The target was bacterial cytochrome c551 peroxidase.

Target sequence: MIKRCLLAALVLGGCVQSGTSTSDPVRTSASWSWELPFYFPAPKVPADNPMSEAKFQLGRSLFYDARLSGNGQQSCSSCHDQSKAFTDGRAVSLGSTGESTPRNAQGLANVAWHSTYTWANPALATLERQMEVPLFAEHPVEMGITDQNKATILARFQSDTALVQRFAEVFPGEPIGFPQIIKAIATFQRGLISASSKYDQYLQGKATLTSAELRGKDLFFGEQAECFHCHGSFNFNDQVRHAGSNTAETLFHNTGLYNIDGKGGFPEPNRGLFELSGVPADMGMFRAPSLRNVQLTGPYMHDGSIGTLEEVLDFYAAGGREIKTGPNAGDGRLNPFKSDLIVRIQLNEQDKANIVAFLKTLTDEKFINDQRFADPRRSK

Starting minibinder sequence: MTQKEFLAIISVAMQLAEFLRENNGEVSEEEIYEFLRFAIREYRKRYRVELSDDELLELVYEYLEEQA

In silico complex, binder last:
Amino acid sequence: MIKRCLLAALVLGGCVQSGTSTSDPVRTSASWSWELPFYFPAPKVPADNPMSEAKFQLGRSLFYDARLSGNGQQSCSSCHDQSKAFTDGRAVSLGSTGESTPRNAQGLANVAWHSTYTWANPALATLERQMEVPLFAEHPVEMGITDQNKATILARFQSDTALVQRFAEVFPGEPIGFPQIIKAIATFQRGLISASSKYDQYLQGKATLTSAELRGKDLFFGEQAECFHCHGSFNFNDQVRHAGSNTAETLFHNTGLYNIDGKGGFPEPNRGLFELSGVPADMGMFRAPSLRNVQLTGPYMHDGSIGTLEEVLDFYAAGGREIKTGPNAGDGRLNPFKSDLIVRIQLNEQDKANIVAFLKTLTDEKFINDQRFADPRRSK
Amino acid sequence: MTQKEFLAIISVAMQLAEFLRENNGEVSEEEIYEFLRFAIREYRKRYRVELSDDELLELVYEYLEEQA
């Protein structure tokens, strides 16, 4: 075994690399490297869409480009605000026609490692496949691209001489089409790396945690709160795909948010995996989101129905949610499809405050302010 | 490698990061070895992983070497 070099490699992970940072990146833009802490595995990248700096920058421009919508007024960034860890701060988003989307906009930090890309659809297993939903969906309309306007929308990009040159560099010999647009935007999204939170800096010896934060960490990883079962990886979720993955296991959970009529029901249109499978036991099953930047990504749950982290902890400590009145009335604590891991527990107010303090250490101030991920028109 | 095995490797790697931090990186290779064995044993008390302690330790070392 390779014990002799392990210590030096881990210690050197924080060192400045030798060589010059003044190299012309355009002349070396064909290469891509991941700059990651040692506890971040290499992400899995589709063979037909390799990473490059030129493609990342093209994808960045397109991510912020409102010309990619039917009405010309919205971009990917309309629902994915960098200052909110690429969420929008709303319970659900608004599409290009003013319709609400059915679910909370998920953040994009570290999406390169996700096994699936929505709340409850295991078939959306790549960023490229997932992106077709917001671009082309009609129920509800999000970006508003249709068979009737596709050519007109593409003409907006095909008439931009500078952009045409960038497409030719990134996709030599290929047309400017939605497949190329999707690949570029997916490349930008894969490059959205959040690995510099206060907790990461603590692990690297570059920061200290307060006593409240340390106690919260111990509760989070301990058996008392049992948060680790669904949120226990480098991304604080349990759906991880990496370069060494040979299968994509997909885990979904019912946490007891609803129990309409005492039969386990969730309100339409958000019945989880059941919407696709029709299997009763799949009712209300959703993926566990990453907790990275969770302080910034409220409101919470698939439908944004819980407003604060303290209320989320109250929900889990109660073992589910009782709704006493209205069309969604029911006792989610008694949902027959609820995970056995979601049980009533005793968390005093100090324990909850400490867990919240720890969760706030997962905020990455560098990520939300990084000009590399910002609107290129603003960084001009 | 299964998802459960990979999550175990990552948990142990993050615990190793904390161990190194607590010791200013001033630990011997033998102390790292003993810590990894301890962390794996404690992980397997809480989570079912079908691999033996020695098999999981080998995977952890392979992972860490790849990160070097």
């Amino acid at each position: 075994m390779i014990k002799r070099c392990l210590l030096a490699a881990l210690v050197l992970g924080g060192c400045v690399q030798s060589g010059t940072s003044t190299s012309d990146p355009v002349r070396t833009s064909a290469s891509w490297s991941w700059e990651l802490p040692f506890y971040f595995p290499a992400p899995k990248v589709p063979a037909d869409n390799p990473m490059s700096e030129a493609k990342f920058q093209l994808g960045r421009s397109l991510f912020y480009d409102a010309r990619l919508s039917g009405n010309g007024q919205q971009s990917c960034s309309s629902c994915h605000d960098q200052s909110k860890a690429f969420t929008d701060g709303r319970a659900v988003s608004l599409g290009s026609t003013g319709e609400s989307t059915p679910r909370n906009a998920q953040g994009l930090a570290n999406v390169a490692w996700h096994s699936t890309y929505t709340w409850a659809n295991p078939a959306l297993a790549t960023l490229e496949r997932q992106m077709e939903v917001p671009l082309f969906a009609e129920h509800p309309v999000e970006m508003g691209i249709t068979d009737q306007n596709k050519a007109t929308i593409l003409a907006r990009f095909q008439s931009d001489t500078a952009l045409v040159q960038r497409f030719a560099e990134v996709f030599p010999g290929e047309p400017i089409g939605f497949p190329q647009i999707i690949k570029a935007i997916a490349t930008f999204q894969r490059g959205l790396i959040s690995a510099s939170s206060k907790y990461d800096q603590y692990l690297q010896g570059k920061a200290t945690l307060t006593s409240a934060e340390l106690r919260g960490k111990d509760l989070f990883f301990g058996e008392q709160a049992e948060c680790f079962h669904c949120h226990g990886s480098f991304n604080f979720n349990d759906q991880v795909r990496h370069a060494g993955s040979n299968t994509a296991e997909t885990l979904f959970h019912n946490t007891g948010l609803y129990n309409i009529d005492g039969k386990g029901g969730f309100p339409e249109p958000n019945r989880g995996l059941f919407e696709l499978s029709g299997v009763p036991a799949d009712m209300g099953m959703f993926r566990a989101p990453s907790l990275r930047n969770v302080q910034l990504t409220g409101p919470y749950m698939h439908d944004g129905s819980i407003g604060t982290l303290e209320e989320v902890l109250d929900f889990y400590a109660a073992g589910g949610r009782e709704i006493k009145t209205g069309p969604n009335a029911g006792d989610g604590r008694l949902n027959p499809f609820k995970s056995d891991l979601i049980v009533r527990i005793q968390l005093n107010e100090q324990d909850k405050a400490n867990i919240v303090a720890f969760l706030k250490t997962l905020t990455d101030e560098k990520f939300i302010n990084d000009q590399r991920f910002a609107d290129p028109r603003r960084s001009k | 490698m299964t998802q459960k095995e990979f999550l175990a490797i990552i948990s142990v790697a993050m615990q190793l990061a904390e161990f190194l931090r607590e010791n200013n990186g001033e630990v011997s290779e033998e102390e790292i070895y003993e810590f990894l064995r301890f962390a794996i044993r404690e992980y397997r008390k809480r989570y079912r992983v079908e691999l033996s302690d020695d098999e999981l330790l080998e995977l952890v070392y392979e992972y860490l070497e790849e990160q070097a």

All structures and binding effects described here were computed, not measured.

The first design carried L16W/R46K. In the starting binder, L16 lay against target L10, while R46 hydrogen-bonded to the backbone of target F221 and formed a salt bridge with E223. The mutant was predicted to bind far less avidly than its parent, the starting design, which was retained. No reliable pose emerged. Tryptophan may have been too bulky, or lysine unable to reproduce arginine's bonding.

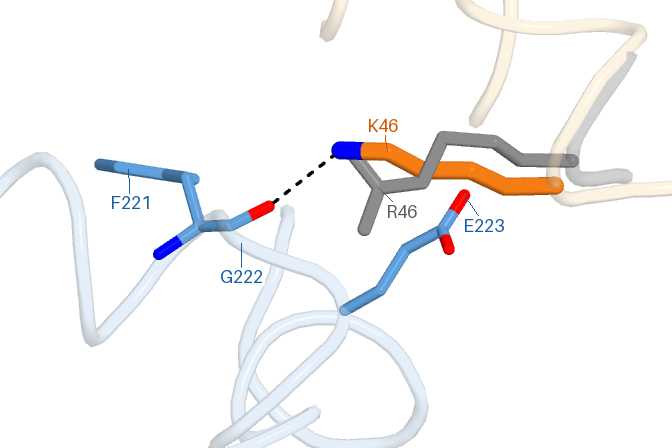
R46K, with the old side chain in gray, the new one in orange, and target F221, G222 and E223 in blue. Dashes in these pictures mark polar contacts in a single prediction; some don't hold up in repeat predictions, and the text doesn't count them.

Next came E29D/Y43W, in helix 2. Binder E29 had touched target R4, L6 and L7, hydrogen-bonding to the L7 backbone, whereas Y43 had no steady partner. What the pair did was boost predicted binding, and this design became the parent. D29 only grazed target A8, and the salt bridge from binder R46 disappeared, but W43 settled against target F228. The larger ring plausibly reached nonpolar surface that tyrosine had missed, although neither replacement was tested alone.

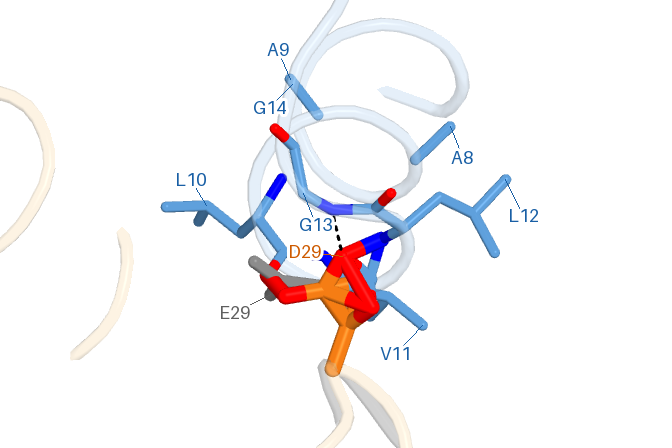
E29D beside the target stretch from A8 to G14.

S11T/R21A altered helix 1, where S11 had brushed target S233, and R21 had rested on target Y202 and L203 and hydrogen-bonded to the Y202 backbone. Of parent and variant, the better predicted binder was the variant, so both replacements were carried forward. T11 still brushed S233, A21 only skimmed target residues 202 to 205, and binder W43 gained contact with target F221. The local contacts did not explain the gain; a small shift in seating may have contributed.

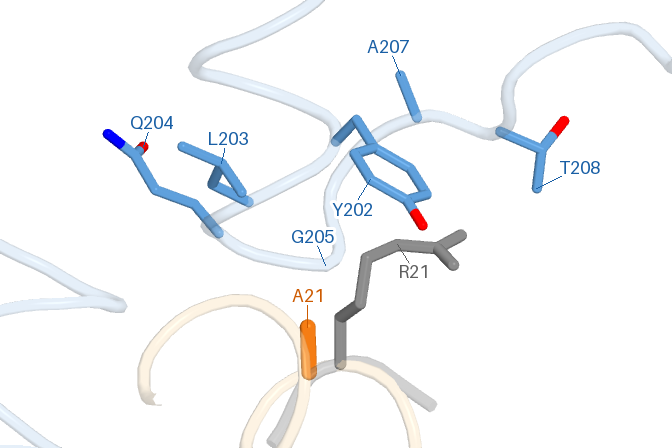
R21A with target Y202, L203, Q204 and G205.

F6M/R46N replaced a ring that lay on target P41, V240 and H242, and an arginine that bonded to the target F221 backbone and touched F228. Modelled binding was much worse than that of the parent. M6 kept P41 and H242 but not V240, and N46 met F228 and H229 without the backbone bond. Binder W43 also lost both aromatic partners, suggesting that the disturbance spread beyond the replaced residues.

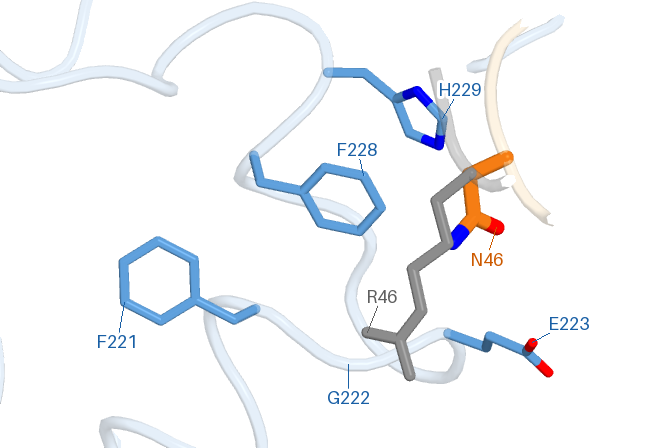
R46N with target F221, E223, F228 and H229.

The binder was then changed by M14V/V27W. M14 had nestled among target Y39, L203, S233, F234 and F236, while loop residue V27 scarcely reached target L7. What followed was a large impairment of computed binding. V14 kept only Y39, L203 and F234, W27 found no stable partner, and binder W43 again left target F221 and F228. Short, branched valine probably filled the hydrophobic site less well than methionine, though W27 may have shared the blame.

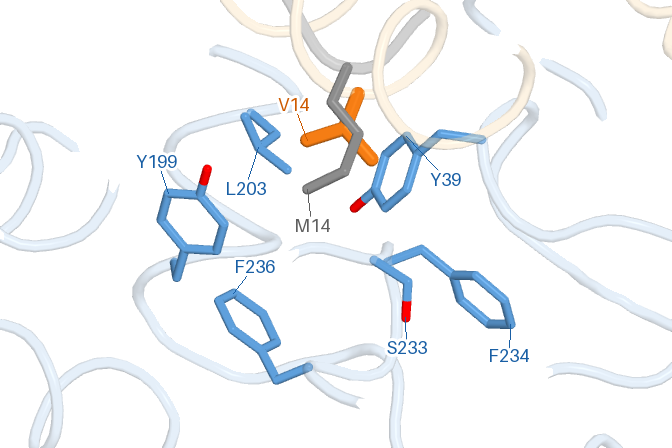
M14V amid target Y39, L203, S233, F234 and F236.

Another design combined E18V/L64Y. Binder E18 had leaned on and hydrogen-bonded to target Y202 and formed a salt bridge with K217; binder L64 had touched target L6, L10 and F38. The pair pushed predicted binding sharply downward. The variant could not be placed with confidence. Valine cannot make glutamate's polar bonds, which offered one likely cause, but this design alone could not separate the replacements.

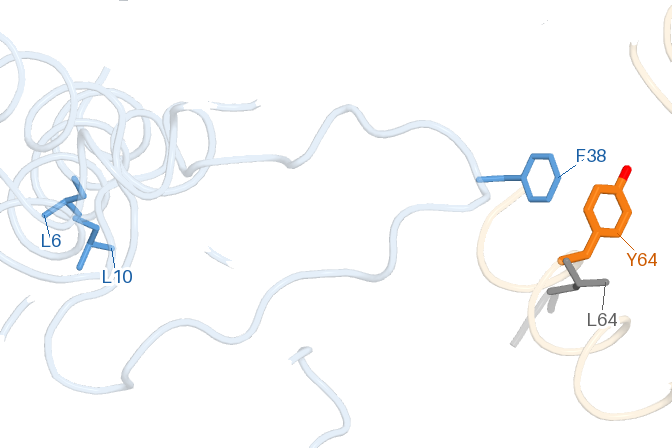
L64Y with target L6, L10 and F38.

In L7R/Y33E, the binder's old L7 had rested against target D238, and Y33 had grazed target I2. The mutant was expected to bind less avidly than the parent. R7 kept D238 and hydrogen-bonded to the backbones of target F228 and H229, while E33 made no lasting contact. Meanwhile, binder M14 lost target S233, and W43 lost target F221. The added hydrogen bonds perhaps failed to repay the lost packing and the cost of stripping water from arginine.

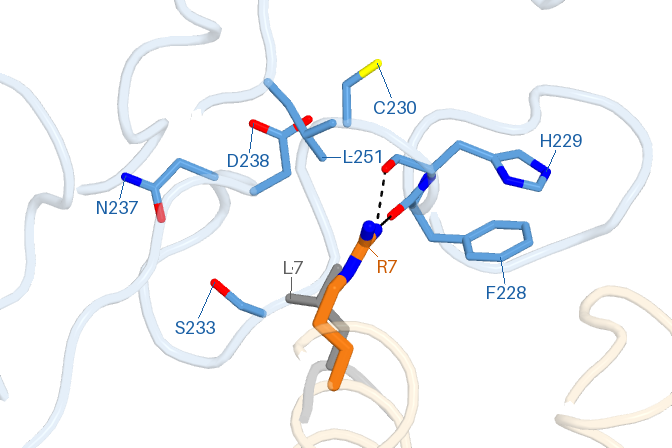
L7R with target F228, H229 and D238.

A17I/E22K changed an alanine tucked against target F38, Y39 and L203, and a glutamate that only brushed target Y202. What this did was greatly reduce predicted binding. I17 lost L203, and K22 remained peripheral. Along the same helix, binder I10, A13 and M14 lost target P41, Y39 and F236, respectively. That pattern suggested that isoleucine propped the helix away from the surface, although the charge reversal could also have mattered.

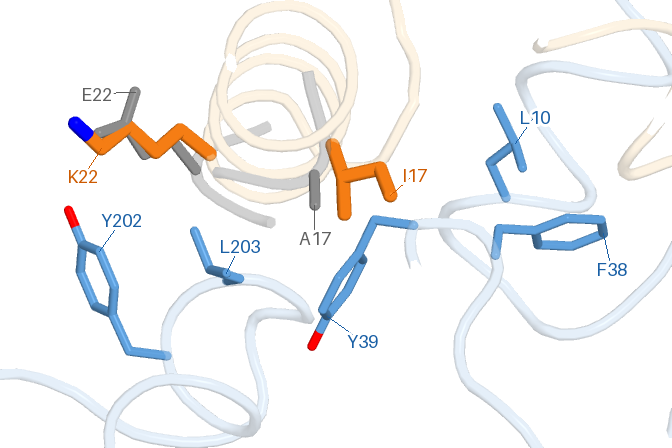
A17I/E22K with target F38, Y39, Y202 and L203.

L64Y was then tried alone, replacing the helix 3 leucine that touched target L6, L10 and F38. Of the two designs, the better predicted binder was the parent. Y64 kept L10 and F38 but lost L6, and binder I10, A13 and M14 shed the same contacts as in the preceding design. The larger, more polar ring apparently fitted less well. The setback was milder than with E18V/L64Y, implying that E18V had added harm there.

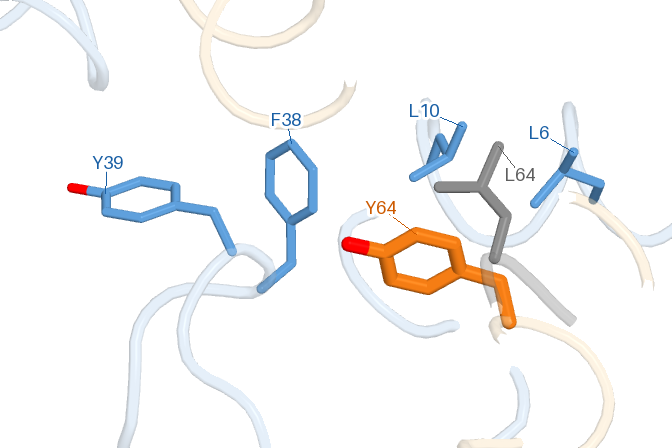
L64Y with target L6, L10, F38 and Y39.

V27A/Y47F followed. Binder V27 had made only glancing contact with target L7, whereas Y47 had lain against target F228 and hydrogen-bonded to its backbone. Computed binding was worse than the parent's. A27 just reached target V11, and F47 kept the F228 contact without the bond. Phenylalanine lacks tyrosine's hydroxyl, so that missing bond was the simplest explanation, though V27A was not ruled out.

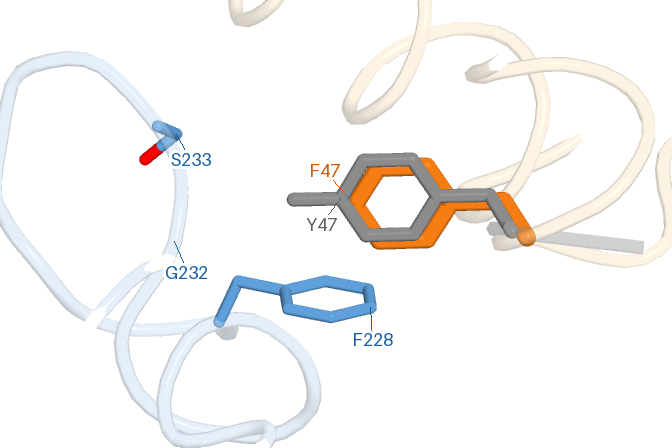
Y47F with target F228, G232 and S233.

The binder was next changed by F6I alone, removing the ring that touched target P41, V240 and H242. What followed was enhanced predicted binding, and this design became the parent. I6 kept V240 and exchanged the other partners for target S245 and T247. The backbone of binder M1 now hydrogen-bonded to T247, and Q3 gained target Q239 and L251. Isoleucine seemed to let the binder's N-terminus settle against this target loop, outweighing contacts lost by binder M14, Y63 and L64.

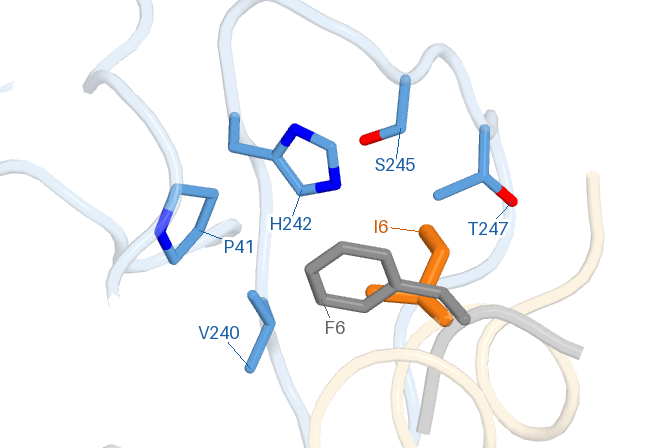
F6I with target P41, V240, H242, S245 and T247.

E18W/Y47W replaced the glutamate that engaged target Y202 and K217 and the tyrosine that bonded to the target F228 backbone. Together they pushed modelled binding far downward, leaving no dependable pose. Tryptophan could not supply the salt bridge, and its bulk may have crowded either site. This agreed with earlier losses in designs that changed these positions, without showing which mattered more.

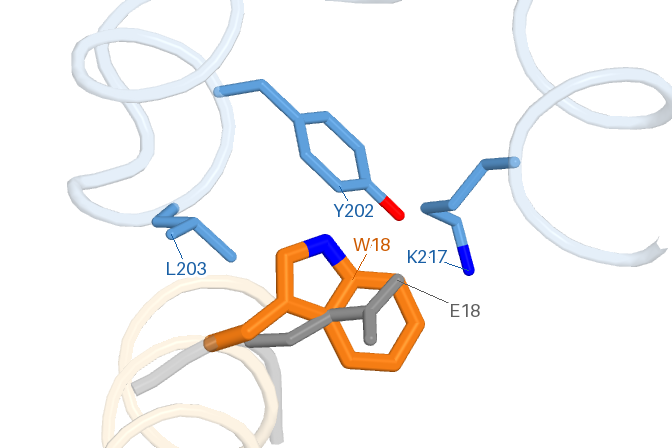
E18W, overlaid on the parent's pose, with target Y202, L203 and K217.

In Q15F/E22K, binder Q15 had lacked a steady partner and E22 had only skimmed target Y202. The mutant was predicted to bind about as well as the parent, which was retained. F15 and binder M14 both reached target F221, but M14 lost F234, and K22 still just skimmed Y202. Gains and losses may have cancelled. The result also pointed to A17I as the likelier problem in A17I/E22K, unless F15 masked a cost of K22.

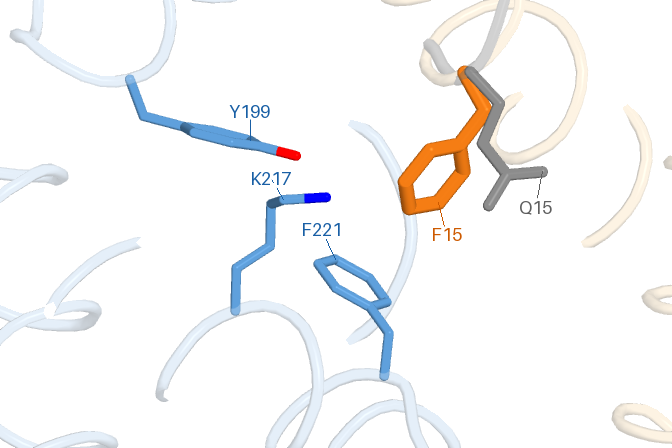
Q15F with target Y199, K217 and F221.

I6V/L7Q changed neighbours in helix 1: I6 had touched target V240, S245 and T247, and binder L7 had rested on target D238. What the pair did was severely reduce predicted binding. With no trustworthy pose, the new contacts were unknown. Shortening one side chain and making the other polar may have left too little nonpolar surface against the target loop.

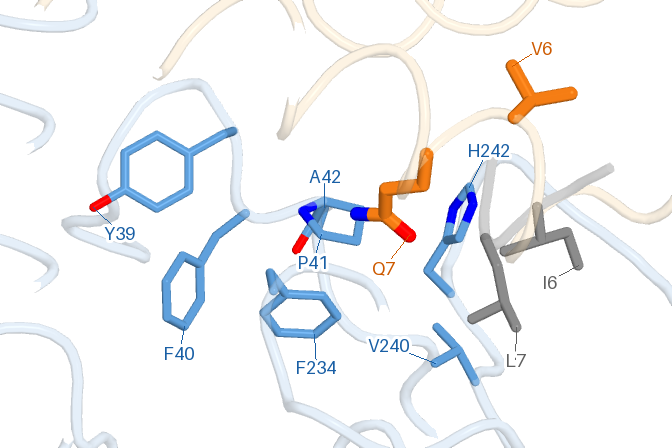
I6V/L7Q, overlaid on the parent's pose, with target P41, F234, V240 and H242.

The best design overall carried F6I/S11T/R21A/E29D/Y43W. It was predicted to bind far better than the starting design, with a confidently modelled interface.

Final sequence: MTQKEILAIITVAMQLAEFLAENNGEVSDEEIYEFLRFAIREWRKRYRVELSDDELLELVYEYLEEQA

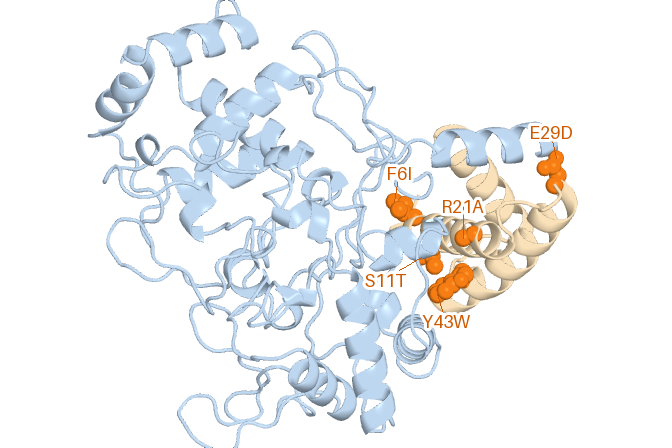
The whole final complex, with the target in pale blue, the binder in pale orange, and side chains that differ from the start as orange spheres.

Overall, the predictions favored a closely fitted nonpolar face on binder helix 1, with I10, A13, M14 and A17 covering target F38, Y39, P41, L203 and F234. A long, flexible side chain appeared to suit position 14, and a small one position 17. Near the N-terminus, isoleucine outperformed phenylalanine at 6, working alongside binder Q3 and L7 against the target loop from D238 to L251. In helix 2, the favored designs placed aromatic W43 against target F221 and F228; in helix 3, leucine was preferred to tyrosine at 64.

The predictions also favored keeping specific polar groups: the E18 carboxylate for target Y202 and K217, and the R46 guanidinium and Y47 hydroxyl for the target backbone. Binder R21 was dispensable alongside S11T. They argued against extra bulk at binder positions 16, 17 and 64, valine at 14, and arginine or glutamine at 7. Only F6I and L64Y were tested singly, so the other preferences remained inferences from paired replacements and modelled contacts.